Designing an antibody Fv against Enterocin A Immunity

A tyrosine on a helix, with an arginine one turn before it and a glutamate next door, marks this site on Enterocin A Immunity, a Streptococcus protein. The binder is an antibody Fv with a heavy chain (HC) and a light chain (LC). All structures and binding changes here come from a model's predictions for each variant, not from measurements.

Target sequence: MEEKCSELYKAIRNAYEDMTIREDNDLSKILLSASNEVIRSGDAGLSALHLDRQLNLYSIRHDFSLPKGVKSLKQLTQEFAADYRKSKEVSKWIKPLLGE

Starting design: VH: EVQLVESGGGLVQPGGSLRLSCAASGFSDLWLRLNWVRQAPGKGLEWVSYISSNGGPIYYADSVKGRFTISRDNAKNSLYLQMNSLRAEDTAVYYCARMPDYLFIPLVDNDYPYWGQGTLVTVSS VL: DIVMTQSPLSLPVTPGEPASISCRSSQSLEFGGGFNPIDWYLQKPGQSPQLLIYLGSFRDSGVPDRFSGSGSGTDFTLKISRVEAEDVGVYYCMQSRRLYTFGQGTRLEIK

Predicted complex (target, then binder):
């Protein structure tokens, strides 16, 4: 498993080990979907981007707050999503130069 | 092979203390969340305590709060239960166990439950 | 906390006959994806509990298909279509929606 995928999966699992998170139907669905995406796709950047968006939507629906148990996960998803976007900008420049 | 092995049970007087240990082996690359579950002689199963894989979230059954302390040492792959102010109703076989958390469906190796053989704690005058 | 109530507590069964064990939770167990985090364990005499059914209805690997689980919300059932002598022991349901809670156990005996 790619290093970032393993790191992202571990962070999701650590959040899910908090029983208050596990009791939350919305968060448990978000975390279950995210864990399956990371493992099945092997794409940590895209998976982190999707999870970050879901955590933002959760926060909006819950009075602009996140449970303490997902704050470390949120920070990691923001970092990986930022790296992913930066990687896509580089690929955007290289693809046209290769004459596609 | 995955194994959980408890030790430290014995006979103790009411008000006394015991420390149980659980040695874990055969788990892949993650030290996962663990529990203590007890069973009084001839009685049913009772969940006692939970500790997360990194030692963060910890929970206790109301019957043991303030008297029992769960801890772990990931360098030694070990789980502990410090039991203080023991009472006759604490007499039980104590199991070290991993319970499912269902983060991935269908059930996968990281979610599969494992139980130790148990260690007997007898609290008697 | 979620209380799990099993019935019956004692279940004598003639070999070859069906058996049914009920478990009721004090709150709905359903969580994300429509799954019910309720497991069924068998504890044979002198042994640790062993998993039979997980998430209400999935058989663990190697469990005979005469065992089936069903139910949703607050009412759950374990069925054995034809009881065999090796099925003797105590059956527990366990919820994992909020911490962990076991039912009282159902002692299955051959009569």
């Amino acid at each position: 498993m790619e290093e970032k995928c393993s790191e992202l999966y571990k962070a999701i699992r650590n959040a899910y080990e908090d029983m208050t998170i596990r009791e939350d139907n919305d968060l448990s669905k978000i975390l279950l979907s995210a864990s399956n995406e990371v493992i099945r796709s092997g794409d940590a950047g895209l998976s982190a981007l999707h999870l970050d968006r879901q955590l933002n939507l959760y926060s909006i629906r819950h009075d602009f707050s996140l449970p303490k148990g997902v704050k470390s996960l949120k920070q990691l998803t923001q970092e990986f999503a930022a790296d992913y976007r930066k990687s896509k900008e580089v690929s955007k420049w290289i693809k046209p130069l290769l004459g596609e | 092979e995955v194994q959980l092995v408890e030790s430290g049970g014995g006979l103790v007087q009411p008000g006394g203390s015991l420390r149980l240990s659980c040695a874990a082996s055969g788990f892949s690359d993650l030290w996962l969340r663990l529990n203590w579950v007890r069973q009084a002689p001839g009685k049913g199963l009772e969940w006692v305590s939970y500790i997360s894989s990194n030692g963060g979230p910890i929970y206790y059954a109301d019957s043991v709060k303030g008297r029992f302390t769960i801890s772990r040492d990931n360098a030694k792959n070990s789980l502990y239960l410090q039991m203080n102010s023991l009472r006759a109703e604490d007499t039980a076989v104590y199991y070290c166990a991993r319970m499912p958390d269902y983060l991935f469906i269908p059930l996968v190796d990281n979610d599969y439950p494992y139980w130790g053989q148990g260690t007997l704690v007898t609290v008697s005058s | 906390d979620i209380v799990m109530t099993q019935s019956p507590l004692s279940l004598p069964v003639t070999p070859g006959e069906p058996a049914s064990i009920s478990c009721r939770s004090s709150q709905s167990l359903e969580f994300g994806g429509g799954f019910n985090p309720i497991d069924w364990y068998l504890q044979k005499p002198g042994q640790s509990p062993q998993l039979l059914i997980y998430l209400g209805s999935f058989r663990d690997s190697g469990v005979p298909d005469r065992f089936s689980g069903s139910g949703s919300g607050t009412d759950f059932t374990l069925k054995i279509s034809r009881v065999e002598a090796e099925d003797v022991g105590v059956y527990y349901c366990m919820q994992s929606r909020r911490l962990y809670t076991f039912g009282q156990g159902t002692r299955l005996e051959i009569k």

Numbering runs sequentially along each chain. Binder residues carry HC or LC, and unmarked residues belong to the target. The starting design is the first running best.

1. LC G33, in CDR-L1, has no steady contact with the target. Does LC G33→N retain, exceed or fall short of the starting design's predicted binding? It retains it. The asparagine only grazes L32, probably too lightly to matter, and the substitution is not kept.

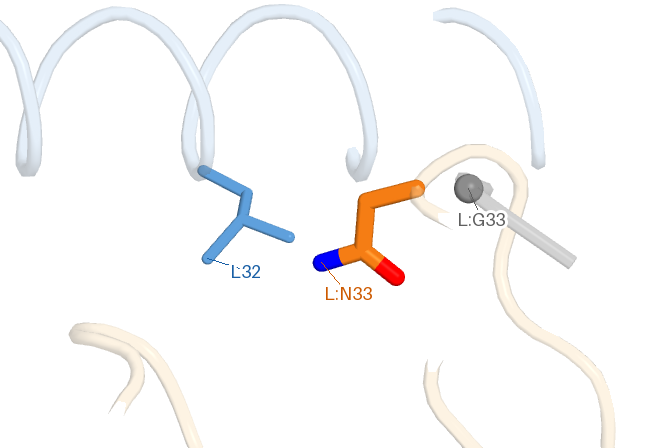
LC G33→N is shown near L32, with the old side chain gray, the new one orange and target residues blue. The close-ups each come from a single predicted structure, whose polar contacts are dashed; the description keeps to bonds found in a majority of the models.

2. Its neighbor LC G32 brushes N25, S28, K29 and L32. Is the LC G32→A variant predicted to bind worse? No, better, and it becomes the running best. The alanine touches K29 and L32 only lightly, so contacts hardly explain the gain. Its methyl group may steady a flexible, glycine-rich loop.

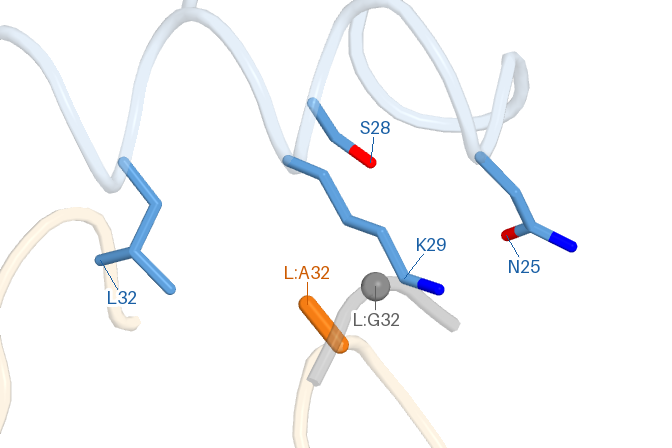
LC G32→A is shown with N25, S28, K29 and L32.

3. HC L103, in CDR-H3, lies against Y9, I12, R13, Y16 and S35, with a backbone hydrogen bond to S35, while LC F31 rests on Y16 and S28. Does HC L103→P + LC F31→Q improve predicted affinity? No, it drops sharply, and the pair is discarded. The model cannot place this binder with confidence. Proline lacks both leucine's reach and a backbone NH, and glutamine lacks the ring, so either could be responsible.

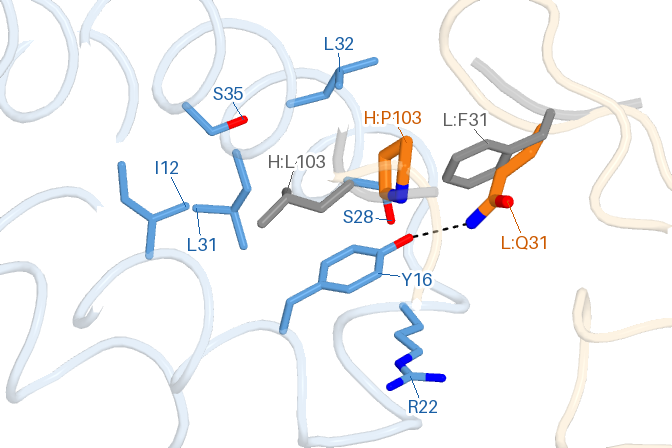
HC L103→P + LC F31→Q is shown with Y16, S28, L31, L32 and S35.

4. HC R33, in CDR-H1, leans on E17 near the like charge of R13, and LC R97, in CDR-L3, hydrogen-bonds to N25. What does HC R33→W + LC R97→P do to predicted affinity? It decreases greatly, and neither substitution is kept. No reliable complex emerges. Tryptophan may be too bulky, or proline may distort its loop while giving up the bond to N25.

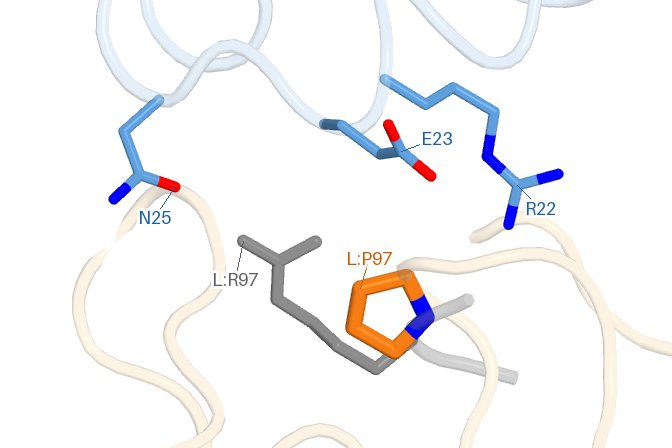
LC R97→P is shown with R22, E23 and N25.

5. HC P106, in CDR-H3, makes no lasting target contact. Does HC P106→Y give the target a stronger predicted partner than the running best? No, a far weaker one, and the proline stays. The binder's position becomes uncertain. No lost contact accounts for this, but the proline may hold the loop in the shape its neighbors need.

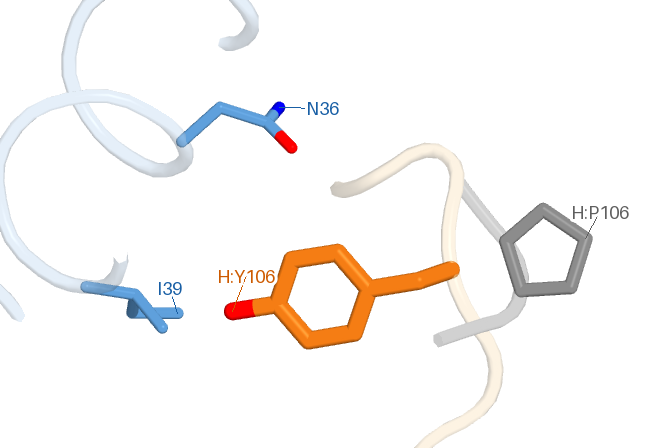
HC P106→Y is shown with N36 and I39.

6. HC P100, earlier in that loop, also has no steady hold on the target. Does HC P100→I match, exceed or fall short of the running best's predicted binding? It falls short and is dropped. The isoleucine finds no steady contact either, though LC R97 gains contacts with E23 and LC Y100 with M19. Those gains do not explain a decline, so loop shape is again a plausible cause.

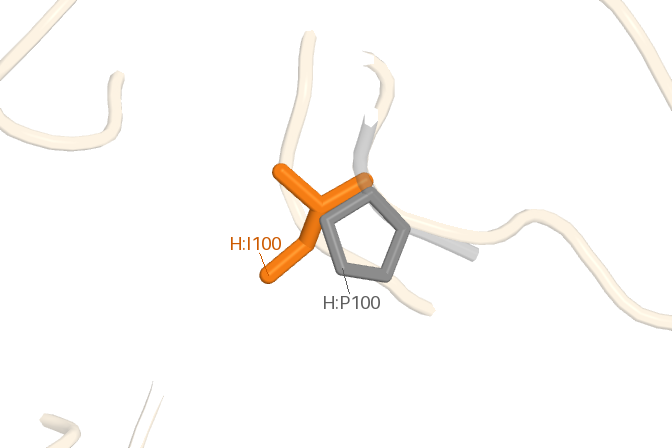
HC P100→I is shown, with no target residue close enough to draw.

7. HC R33 still sits on E17 near R13, HC V108 has no steady contact, and LC R98 forms a salt bridge with E23. Is HC R33→P + HC V108→F + LC R98→K expected to bind worse? No, better, and all three carry forward. HC P33 keeps the contact with E17, HC F108 finds no steady partner, and LC K98 lies against E23 without the salt bridge. Less repulsion from R13 may help, but no substitution can be credited alone. Design 4 also removed that charge, with different replacements and the opposite result.

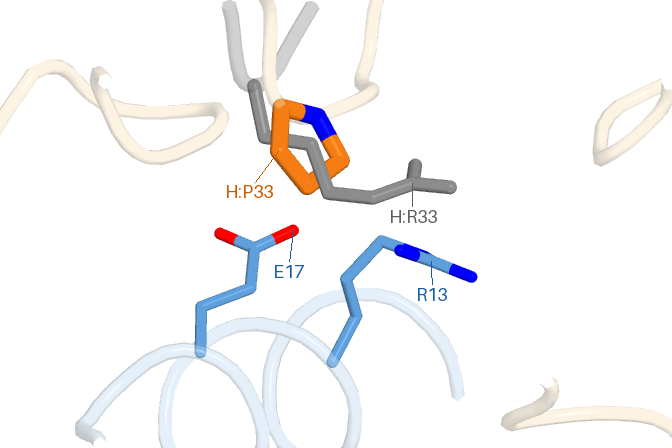
HC R33→P is shown with R13 and E17.

8. HC F104, in CDR-H3, rests against N36 and I39. Does HC F104→R improve predicted affinity? No, it is steady, and the running best stands. The arginine lies against Y9 and I39, while HC I105 loses touch with L32. Arginine's long hydrocarbon stem may stand in for the ring at this edge of the site.

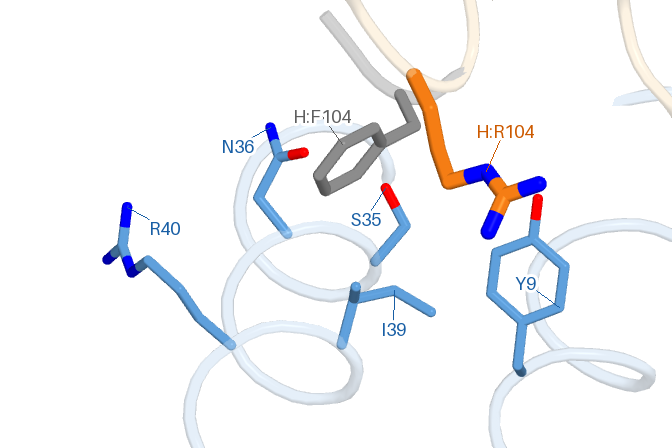
HC F104→R is shown with Y9, N36 and I39.

9. LC F31, in CDR-L1, still covers Y16 and S28. How does LC F31→V affect predicted affinity? It decreases, and the substitution is set aside. Valine makes no steady target contact. The likely cost is losing the ring's packing with no other change to make up for it.

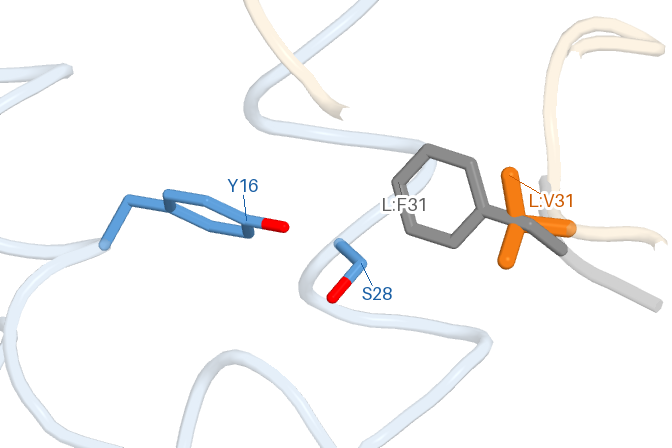
LC F31→V is shown with Y16 and S28.

10. In CDR-H2, HC S53 hydrogen-bonds to E17 through both side chain and backbone, and HC P57 touches E17 and D18. Does HC S53→G + HC P57→F make a stronger predicted partner? No, a weaker one, so both are dropped. Glycine keeps only the backbone bond, and phenylalanine meets the same residues as the proline. Elsewhere HC F108 reaches I39, and HC R98 comes near the like charge of R13. Losing the serine hydroxyl may hurt, though the substitutions are not tested separately.

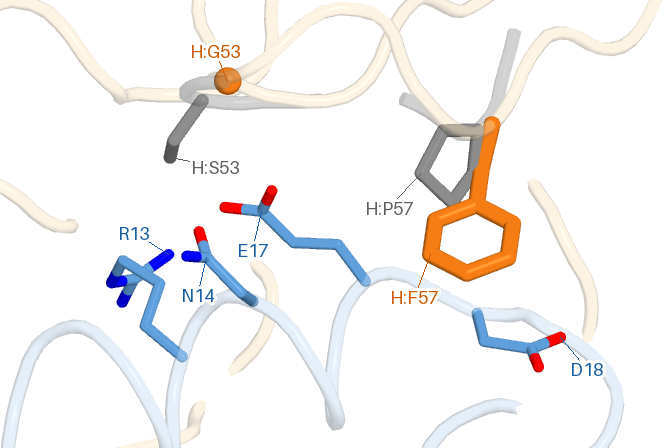
HC S53→G + HC P57→F is shown with N14, E17 and D18.

11. HC Y102, in CDR-H3, only skims Y16 and L32, while LC F31 lies on Y16 and S28. Does HC Y102→P + LC F31→H retain, exceed or fall short of the running best's predicted binding? It exceeds it and takes its place. The proline settles against Y16 and L32, and the histidine hydrogen-bonds to S28. HC L103 gains L32 and a backbone bond to Y9, although HC D29 loses a salt bridge with K10 and HC D101 a backbone bond to Y16. A better-seated CDR-H3 may outweigh those losses, but the credit belongs to the pair.

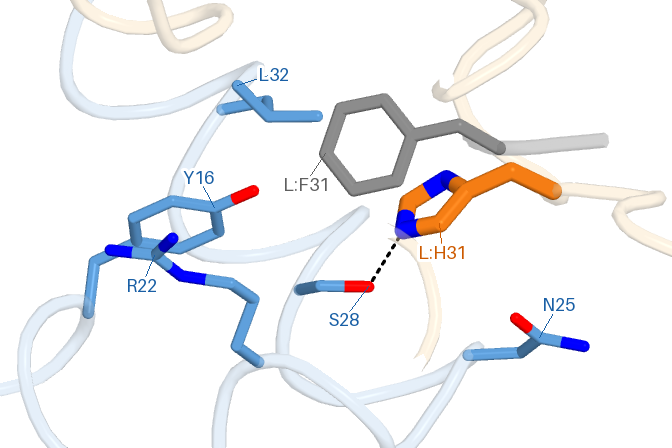
LC F31→H is shown with Y16, N25, S28 and L32.

12. LC H31 now bonds to S28, and LC P37, also in CDR-L1, has no steady contact. Is LC H31→G + LC P37→L predicted to bind worse? No, better, and it becomes the running best. Glycine just brushes N25, and leucine just brushes Y16. The clearer changes lie elsewhere: the LC E30 backbone bonds to N25, LC A32 shifts from N25 to S28, and HC D29 regains K10, while HC P102 loses L32 and HC Y50 its bond to R22. The pair may let CDR-L1 resettle in a way that valine alone did not.

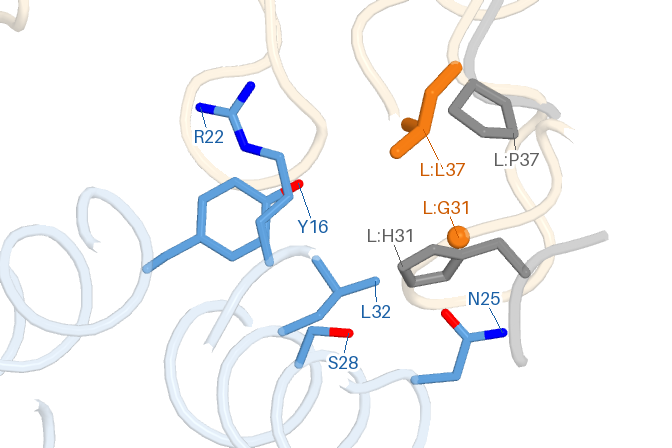
LC H31→G + LC P37→L is shown with Y16, N25 and S28.

13. HC P57 touches D18, HC L107 has no steady contact, and HC L103 nestles among Y16, L31, L32 and S35 with its backbone bonded to Y9. Does HC P57→Y + HC L103→I + HC L107→V improve predicted affinity? No, it drops, and none is kept. The tyrosine spans E17, D18 and G69, and the valine reaches Y9. Isoleucine keeps Y16 and L32 but loses L31, S35 and the bond to Y9. Its branch near the backbone may fit poorly here, though the other substitutions could contribute.

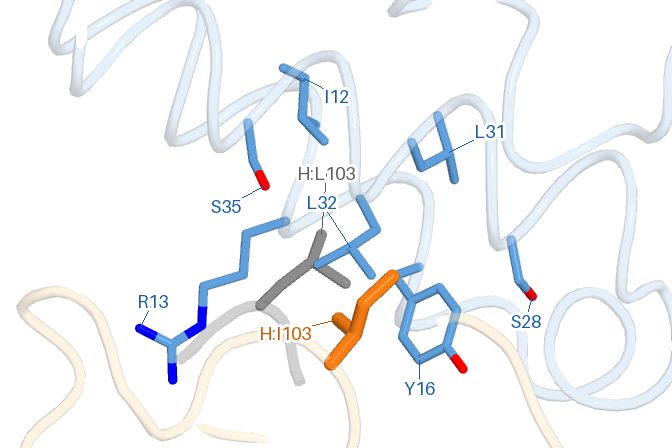
HC L103→I is shown with Y16, L31, L32 and S35.

14. HC S53 hydrogen-bonds to N14 and E17, LC A32 sits against S28 and L32, and LC G33 grazes L32. What is the predicted effect of HC S53→R + LC A32→S + LC G33→E on affinity? It decreases steeply, and the running best stands. The model finds no dependable placement. Arginine could crowd the serine's spot and repel R13, while the LC substitutions put polar groups beside hydrophobic L32. Asparagine was tolerated at LC 33, so polarity alone is an unlikely explanation there.

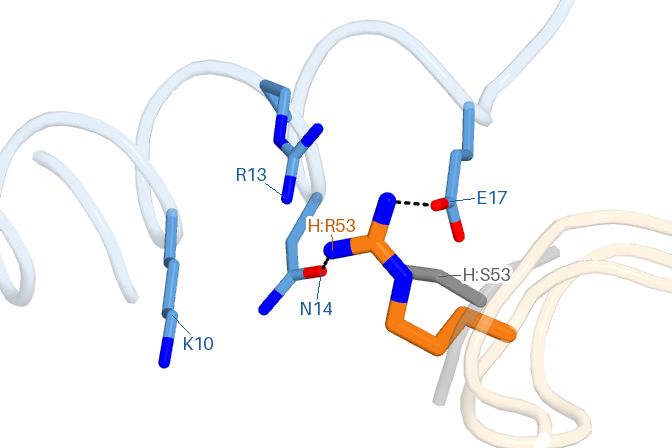
HC S53→R is shown with R13, N14 and E17.

15. HC D101 forms a salt bridge with R13 and joins HC P102 against Y16, while HC L103 holds Y9, Y16, L31, L32 and S35. Does HC D101→W + HC P102→Y + HC L103→V offer a stronger predicted partner? No, a far weaker one, and it is discarded. Tryptophan lies across R13, Y16 and E17 with no salt bridge, tyrosine only skims Y16, and valine touches Y9 alone. Contacts in CDR-H1 and CDR-L1 also slip. Losing the charge pairing and the leucine's packing together probably undermines the core.

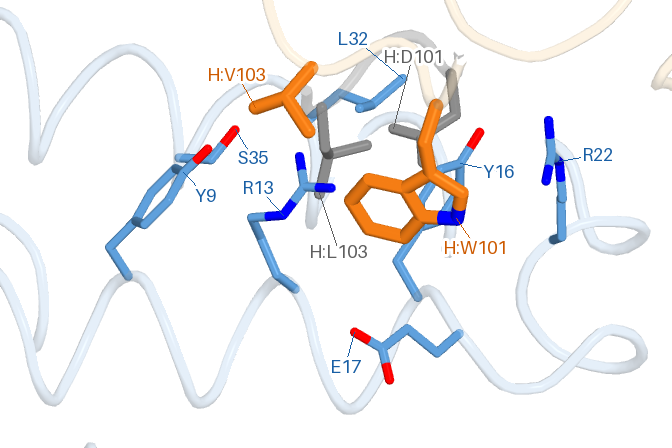
HC D101→W + HC L103→V is shown with R13, Y16, E17, L32 and S35.

The overall best is design 12, predicted to bind far better than the start, with a confidently modelled interface. It carries HC R33→P + HC Y102→P + HC V108→F and LC F31→G + LC G32→A + LC P37→L + LC R98→K.

Final design: VH: EVQLVESGGGLVQPGGSLRLSCAASGFSDLWLPLNWVRQAPGKGLEWVSYISSNGGPIYYADSVKGRFTISRDNAKNSLYLQMNSLRAEDTAVYYCARMPDPLFIPLFDNDYPYWGQGTLVTVSS VL: DIVMTQSPLSLPVTPGEPASISCRSSQSLEGAGGFNLIDWYLQKPGQSPQLLIYLGSFRDSGVPDRFSGSGSGTDFTLKISRVEAEDVGVYYCMQSRKLYTFGQGTRLEIK

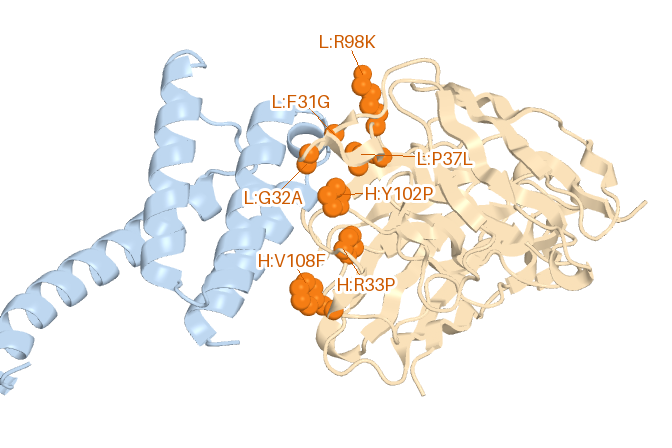
The whole final complex is shown with the target pale blue, the binder pale orange and the side chains that differ from the start as orange spheres.

What does this target want from a binder? The predictions favor a leucine at HC 103 among Y16, L31, L32 and S35, an acid at HC 101 facing R13, and a compact proline at HC 102 against Y16. Around E17, they favor a small hydrogen-bonding serine at HC 53 and an uncharged proline at HC 33. Tyrosines at HC 50, HC 59 and LC 100 cover M19 and make hydrogen bonds nearby, though none is varied here. LC R97 bonds to the stretch from R22 to N25, and a small alanine at LC 32 suits S28 and L32. HC 104 and LC 33 each tolerate the one alternative tried alone.

The predictions argue against replacing the prolines at HC 100 and HC 106, even though neither has a steady target contact, and against simply trimming LC F31 to valine. Designs that replace HC L103 or HC S53, or put an aromatic ring at HC 57, also fare worse, although each of those changes comes with others that may share the blame.